User: These are the two sequences, each numbered sequentially along its own chain.
Target, an ArnR1-like winged helix-turn-helix domain-containing protein from the TACK group: MNEESKIRRLLIALAGASGPVTVDYILLHSKLDNPQEFLEILEKRGLVKKIICSEWSPCMNPRYQLTSVEKVYEILAGNLSIKDLEKQSQV
Starting binder, a nanobody: QVQLVESGGGLVRTGGSLRLSCAASGSGLLVLGMKWYRQAPGLQREWIATIYNGARPKYASSVEGRFTGSRENEETVYLYLNNLEPEDTAVYYCEVLDVNANRFYWGQGTQVTVSS

Backbone model:
């Protein structure tokens, strides 16, 4: 399975979720062996946000959520390319 | 198999309003958005609106400000057509992308006729 197909499966798994999800949810619903690499790519492109555990949002593991259903829909429809999105700064 | 049904078209006078409906159904269908197109006789199909699941709709410049899209639920969207003009006369289609099948579907369309 090529890289584009793996990213597509990851996006579909996140789009089917009703809220932020763990990597285990993503593994189950995307059938990917190692989604973390692609989650980092998508986060840098601004398509996924990582929700880190904090004192007002305690959790065992970080969760992930799509930032823009609009962009994801247009990517899946073939009207927008991930490579054309601007990288996000790491801070 | 995905099925789409458009409805709500009709004959209306200039300045009038209509509400179009699009209902999608299918086993395992994940709907992230639905699009509205229209086609007048002898013209190319024109995109007019996209109604996303959880984001603001987008519109073609030709209808922005007059047409409003909304989502009733995961399977049904509406398109409110206001201040209709004769040039809005067309068959209106909705389109859905089945993301799991990577396949587009559309219905038979609904006729809108605007008289002067």
């Amino acid at each position: 399975m090529n890289e584009e197909s793996k990213i597509r499966r990851l996006l579909i798994a996140l789009a089917g979720a009703s809220g932020p999800v763990t990597v285990d949810y993503i593994l189950l619903h995307s059938k990917l062996d190692n989604p973390q690499e692609f989650l980092e790519i998508l986060e840098k492109r601004g398509l996924v946000k990582k929700i880190i555990c904090s004192e007002w949002s305690p959790c065992m593991n970080p969760r992930y959520q799509l930032t823009s259903v609009e962009k994801v829909y247009e990517i899946l429809a073939g009207n927008l390319s991930i490579k054309d999105l601007e990288k996000q700064s790491q801070v | 198999q995905v099925q789409l049904v458009e409805s709500g078209g009709g004959l209306v006078r200039t300045g009038g309003s209509l509400r179009l409906s699009c209902a999608a159904s299918g086993s395992g269908l994940l709907v992230l958005g639905m699009k509205w197109y229209r086609q007048a006789p002898g013209l190319q199909r024109e995109w007019i609106a996209t109604i996303y699941n959880g984001a603001r709709p987008k519109y073609a410049s030709s209808v922005e400000g007059r047409f409003t899209g909304s989502r009733e639920n995961e399977e049904t969207v509406y398109l409110y057509l206001n201040n209709l003009e004769p040039e809005d006369t067309a068959v209106y289609y909705c389109e859905v992308l089945d993301v799991n099948a990577n396949r587009f579907y559309w219905g038979q369309g609904t006729q809108v006729t605007v008289s002067s």
Where does the nanobody sit on the target?

Reply: On two helical stretches of the target: one with R8, I12, A15 and G16, the other running from V69 to A77, with N79 in a loop beyond. The structures here are predicted, and every verdict on binding is computed from them, not measured.

In the starting model, binder L30 and L32 in CDR1 pack on the target's A15, with L30 also on G16 and L32 on Y73. K35 pairs its charge with E74. In CDR2, Y52 packs on E70, Y73 and E74 and hydrogen-bonds to E74, while K58 forms a salt bridge with E70. In CDR3, L97 packs on Y73, L76 and A77, V99 on I12 and L76, and F104 on A77. N102 hydrogen-bonds to R8, as does V99 through its backbone.

User: The first candidate carries three replacements: R56→Q in CDR2, and L97→Y and F104→K in CDR3. Is binding to the target preserved?

Reply: Preserved and improved, by prediction. Y97 keeps L97's packing on Y73, L76 and A77 and adds hydrogen bonds to R8 and to the backbone of L76. K104 still packs on A77 and gains a bond to its backbone. Residue 56 has no steady contact before or after. The new polar groups probably help, though the three replacements can't be credited separately. All three enter the parent sequence.

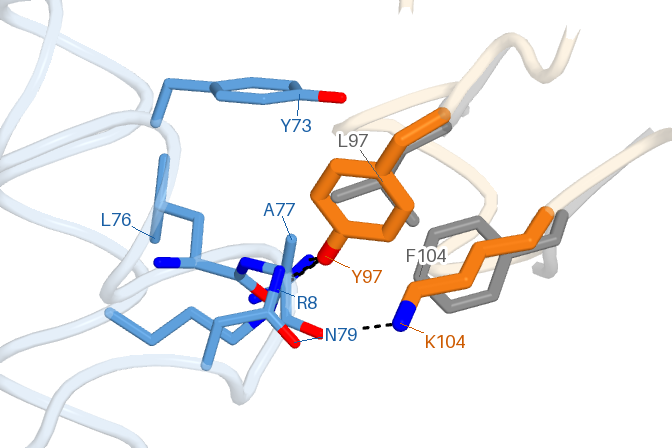
L97→Y and F104→K beside target residues R8, Y73, L76, A77 and N79, with the old side chains in gray, the new ones in orange and the target in blue. The close-ups each come from a single predicted structure, whose polar contacts are dashed; the text follows the consensus of the predictions, so the two can differ.

User: Now N100→R, in CDR3. N100 only grazes the target's I12. Compared with the parent sequence, does this version improve binding?

Reply: Yes, predicted binding improves. Yet R100 itself makes only light contact, with I12 and G16. Elsewhere, binder L32 now also packs on V69 and V72, while V99 loses its packing on I12. These modest shifts don't clearly explain the gain. R100 joins the parent sequence.

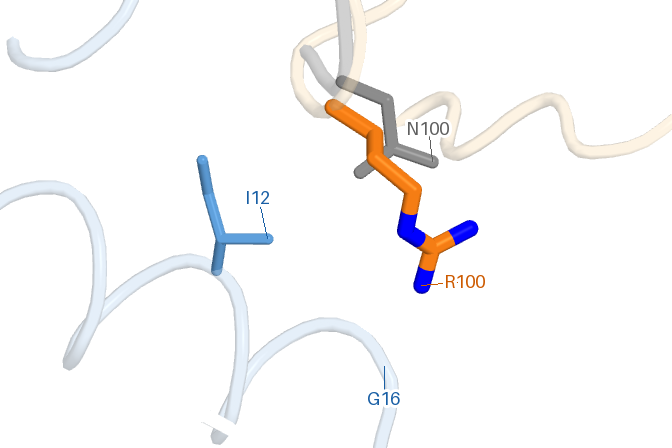
N100→R near target residues I12 and G16.

User: G33 in CDR1 lies lightly against the target's Y73. Does G33→T improve binding?

Reply: No, the prediction is much worse. The model no longer places the binder reliably, so T33 has no contacts worth reading. Glycine has no side chain, and the likeliest reason is that threonine's added bulk doesn't fit here. The parent sequence keeps G33.

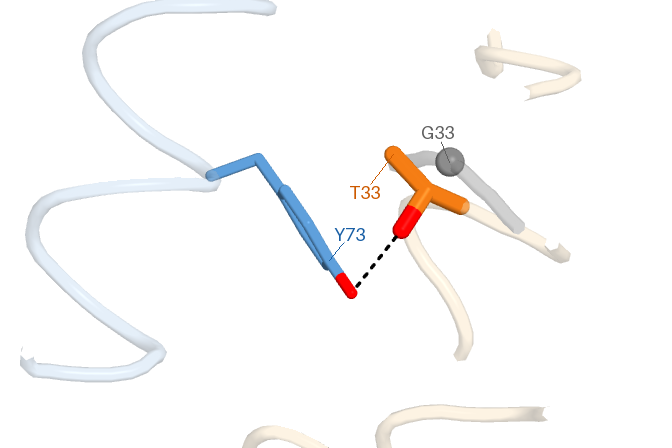
G33→T near target residue Y73.

User: N102→P, in CDR3: good idea or bad idea for binding?

Reply: Bad idea; predicted binding drops. N102 packs on the target's R8 and hydrogen-bonds to it. P102 only brushes R8, and its side chain has no polar group to replace that bond, which plausibly accounts for the loss. N102 stays.

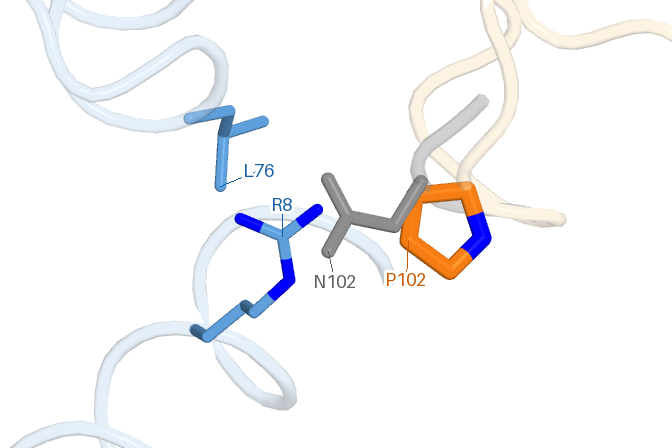
N102→P near target residues R8 and L76.

User: L32 in CDR1 now packs on A15, V69, V72 and Y73. Is the L32→N variant predicted to be the better binder?

Reply: No, it is predicted to be far worse. L32 sits among mostly greasy target side chains, and asparagine is polar, so it probably suits that pocket badly. The model finds no dependable placement for this candidate, which means the new contacts can't be compared. L32 stays.

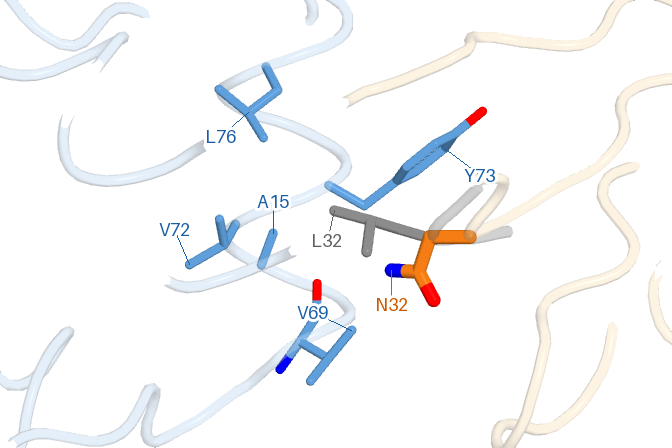
L32→N near target residues A15, V69, V72, Y73 and L76.

User: Three CDR3 replacements together: Y97→F, R100→N and K104→F. The last two restore the starting residues. Is binding preserved?

Reply: No, it's sharply reduced in the prediction, and the binder's position becomes uncertain. Phenylalanine lacks the hydroxyl that lets Y97 hydrogen-bond to R8 and the backbone of L76, so lost polar contacts may contribute. With three replacements at once, the blame can't be assigned. The parent sequence is unchanged.

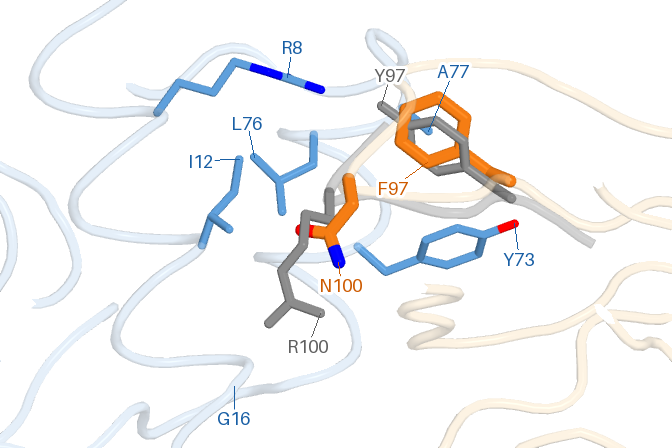
Y97→F and R100→N near target residues R8, I12, G16, Y73, L76 and A77.

User: Another triple: L30→I in CDR1, with Y52→H and K58→R in CDR2. Compared with the parent sequence, has binding improved?

Reply: No, predicted binding declines steeply. In the parent sequence, L30 packs on A15 and G16, Y52 packs on E70, Y73 and E74 with a hydrogen bond to E74, and K58 holds a salt bridge with E70. None of this can be traced in the candidate, whose pose is unreliable. K58→R keeps the positive charge, so charge loss at 58 isn't the explanation; which replacement does the harm stays open. All three are dropped.

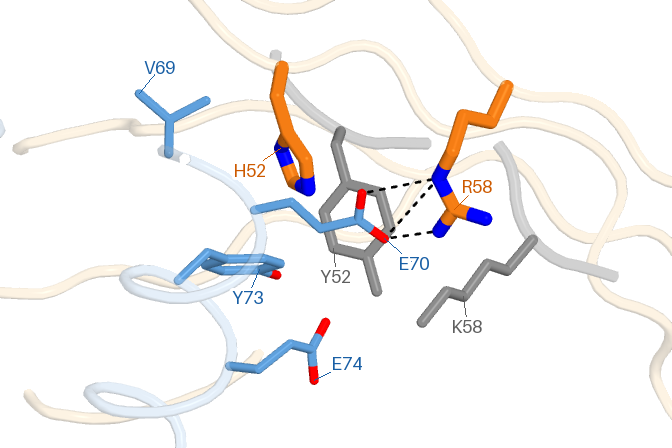
Y52→H and K58→R near target residues V69, E70, Y73 and E74.

User: K58→H on its own, then. Does it improve binding?

Reply: No, it's predicted to be roughly neutral. H58 only grazes E70, and the salt bridge is gone, as might be expected from histidine's weaker positive charge. Since the prediction hardly moves, that salt bridge seems not to be essential in this model. The parent sequence keeps K58.

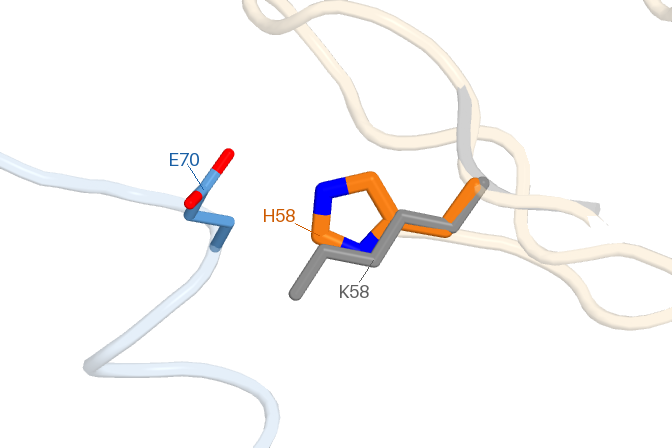
K58→H near target residue E70.

User: P57→T, next door in CDR2: good idea or bad idea?

Reply: Neither, really; predicted binding holds steady. Neither P57 nor T57 has a steady contact with the target, which fits the flat result. P57 remains.

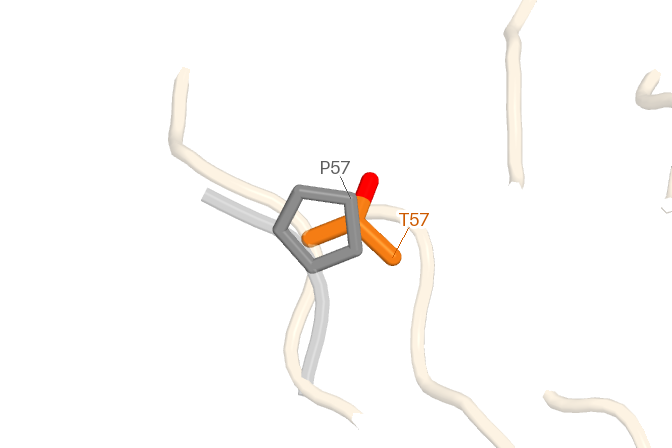
P57→T, with no target residue close enough to be drawn.

User: R100→F swaps a charged side chain for an aromatic one. Is it predicted to be the better binder?

Reply: No, predicted far worse, even though F100 packs on the target's I12 more firmly than R100 does. Binder L32 loses its packing on V72, but the listed contacts don't account for so large a drop. More greasy contact at one position evidently doesn't guarantee a better prediction. R100 stays.

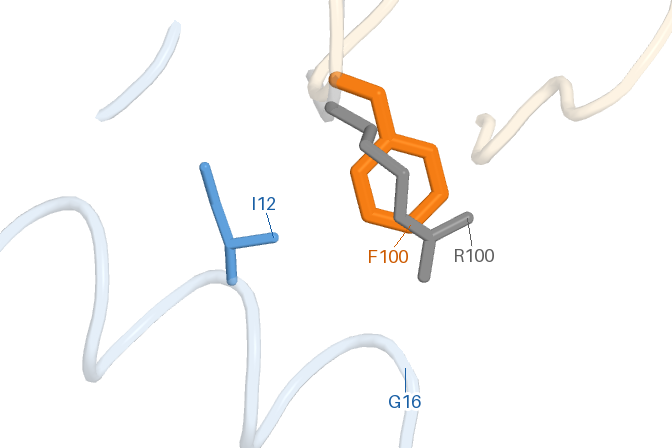
R100→F near target residues I12 and G16.

User: A candidate with one replacement in each CDR: G33→P, Y52→N and Y97→R. Is binding to the target preserved?

Reply: No, it's greatly reduced by prediction, with no trustworthy placement. Two large contact residues change at once: Y52 on E70, Y73 and E74, and Y97 on R8, Y73, L76 and A77. Arginine at 97 would also bring positive charge near the target's R8, a plausible source of repulsion. The combination doesn't show which replacement matters most. The parent sequence stands.

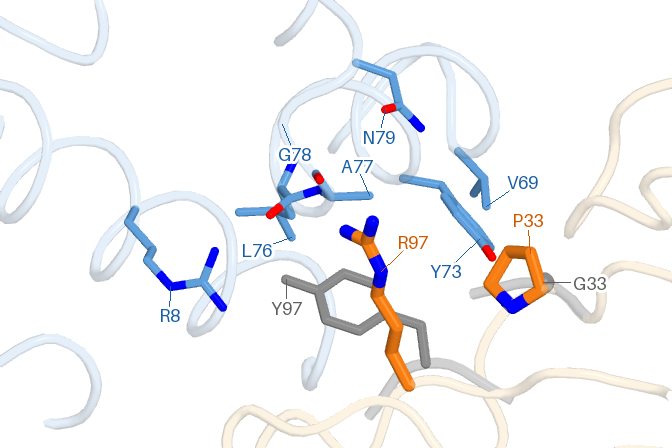
Y97→R and G33→P, with the variant laid onto the earlier design's pose, near target residues R8, V69, Y73, L76, A77, G78 and N79.

User: Y97→W alone keeps a large aromatic ring. Compared with the parent sequence, does it bind better?

Reply: No, predicted binding is on a par. W97 still packs on Y73, L76 and A77 but loses both hydrogen bonds, to R8 and to the backbone of L76. Binder L32 also lets go of V72, and N102 no longer packs on R8. Tryptophan's larger aromatic surface may make up for the lost bonds. Y97 is kept.

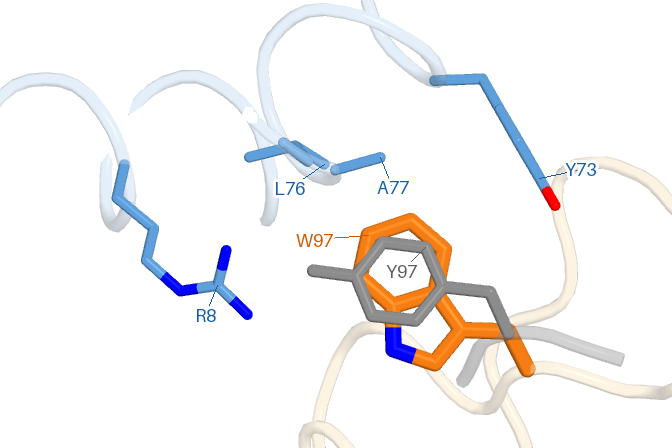
Y97→W near target residues R8, Y73, L76 and A77.

User: Does L32→S, T50→R and Y97→A, taken together, improve binding?

Reply: No, the prediction is far worse and the pose is lost. Serine and alanine are much smaller than the leucine and tyrosine they replace, so reduced packing against the target is a reasonable suspicion. T50, which only touches E74 lightly, becomes a large charged residue at the same time, so no single cause can be isolated. None is carried forward.

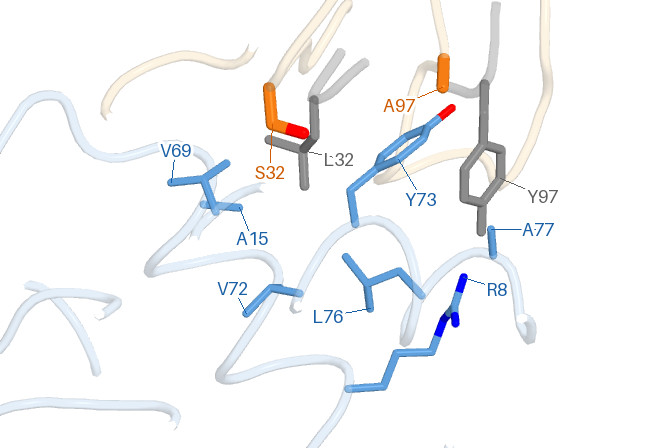
L32→S and Y97→A near target residues R8, A15, V69, V72, Y73, L76 and A77.

User: G33→S offers a smaller side chain than threonine: good idea or bad idea?

Reply: Bad idea; predicted binding drops heavily, and again the binder has no dependable position. Serine is among the smallest side chains, so this position probably has little room for anything beyond glycine. G33 stays.

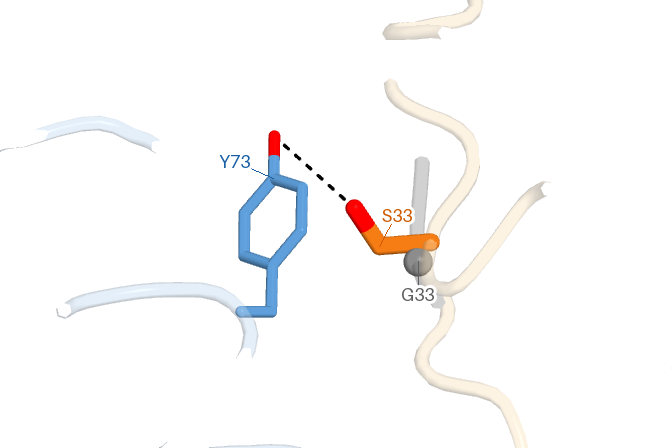
G33→S near target residue Y73.

User: Y52→V, alone in CDR2. Is it predicted to be the better binder?

Reply: No, predicted worse, though not disastrously. V52 packs on V69, E70 and Y73 but loses E74, both the packing and the hydrogen bond. Valine is smaller and has no polar group, which likely explains the decline. Binder L32 also loses V72. Y52 stays.

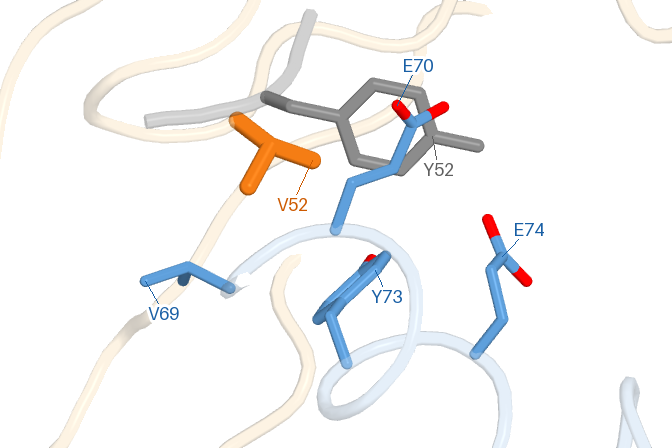
Y52→V near target residues V69, E70, Y73 and E74.

User: T50→S, also in CDR2, trims a side chain that only skims E74. Is binding preserved?

Reply: Preserved and improved, according to the prediction. The contacts don't say why: S50 has no steady contact with the target, and binder L32 gives up its packing on V72. That V72 contact therefore isn't required for a better prediction. S50 enters the parent sequence.

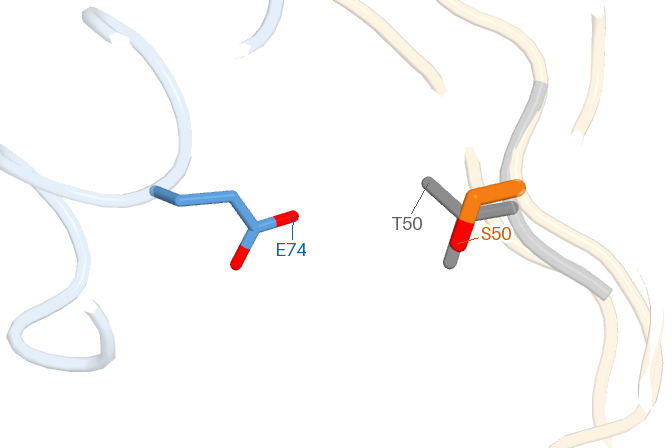
T50→S near target residue E74.

User: Three more together: Y52→F in CDR2, with Y97→F and V99→G in CDR3. Compared with the parent sequence, has binding improved?

Reply: No, predicted binding falls sharply, and the placement can't be trusted. Both tyrosines lose the hydroxyls that bond to the target, and glycine removes the side chain with which V99 packs on L76. Any of these could hurt, but the candidate doesn't separate them. The parent sequence is unchanged.

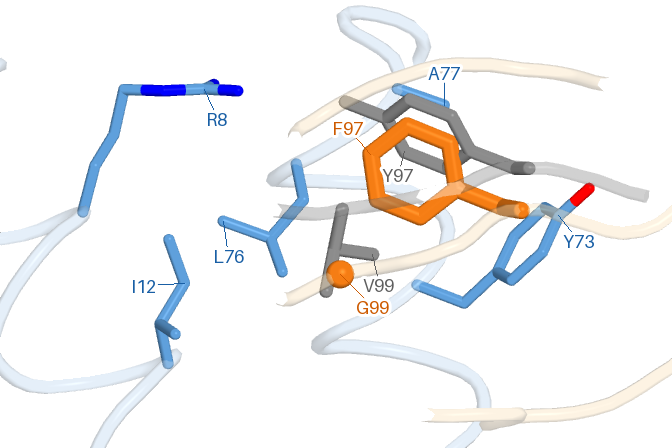
Y97→F and V99→G near target residues R8, I12, Y73, L76 and A77.

User: Y97→F once more, now with A101→G and K104→F, all in CDR3. Does this improve binding?

Reply: No, it's predicted to make binding worse. Here the pose can be read: F97 still packs on Y73, L76 and A77 but loses the hydrogen bonds to R8 and the backbone of L76. F104 packs on A77, where K104 only grazes it. Residue 101 has no steady contact either way. The lost polar bonds are a likely factor, though the replacements weren't separated. None is kept.

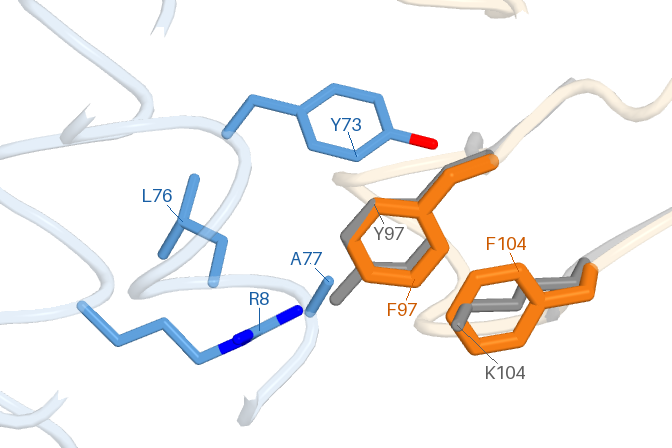
Y97→F and K104→F near target residues R8, Y73, L76 and A77.

User: Which sequence comes out best overall?

Reply: The parent sequence as it now stands, with Q56, Y97, K104, R100 and S50. It is predicted to bind far better than the start, with moderate confidence in its modelled interface.
Best design: QVQLVESGGGLVRTGGSLRLSCAASGSGLLVLGMKWYRQAPGLQREWIASIYNGAQPKYASSVEGRFTGSRENEETVYLYLNNLEPEDTAVYYCEVYDVRANRKYWGQGTQVTVSS

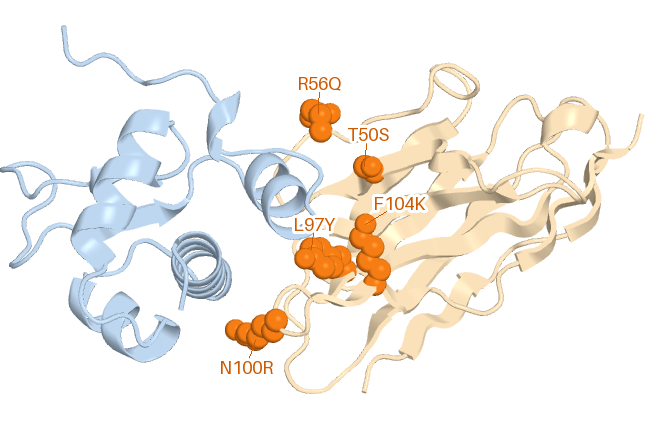
The whole final complex, with the target in pale blue, the binder in pale orange and the side chains that differ from the start as orange spheres.

User: So what does this target want from a binder?

Reply: The predictions favor a greasy CDR1 contact flanked by polar and aromatic ones. Position 32 wants a greasy side chain such as leucine against A15, V69 and Y73; asparagine alone fails badly. Position 33 wants glycine, since serine and threonine each fail on their own.

In CDR2, tyrosine at 52 suits E70, Y73 and E74, joining an aromatic ring to a polar group; valine is worse. K35 and K58 complement the acidic E74 and E70, but histidine at 58 costs little, and K35 was never varied. Serine at 50 is favored over threonine for reasons the contacts don't reveal.

In CDR3, position 97 wants a large aromatic side chain over Y73, L76 and A77. Tyrosine and tryptophan are predicted comparable, while phenylalanine appears only in losing combinations, so its own effect is uncertain. Asparagine at 102 should stay for R8, as proline is worse. Arginine at 100 beats both asparagine and phenylalanine, again without a clear reason. Lysine at 104 arrived in a winning combination and was never tested alone, and V99 and L30 were changed only alongside other residues.

What to avoid: side chains at 33, polar ones at 32, and trading a polar contact for a merely greasy one on the assumption that more packing means better binding.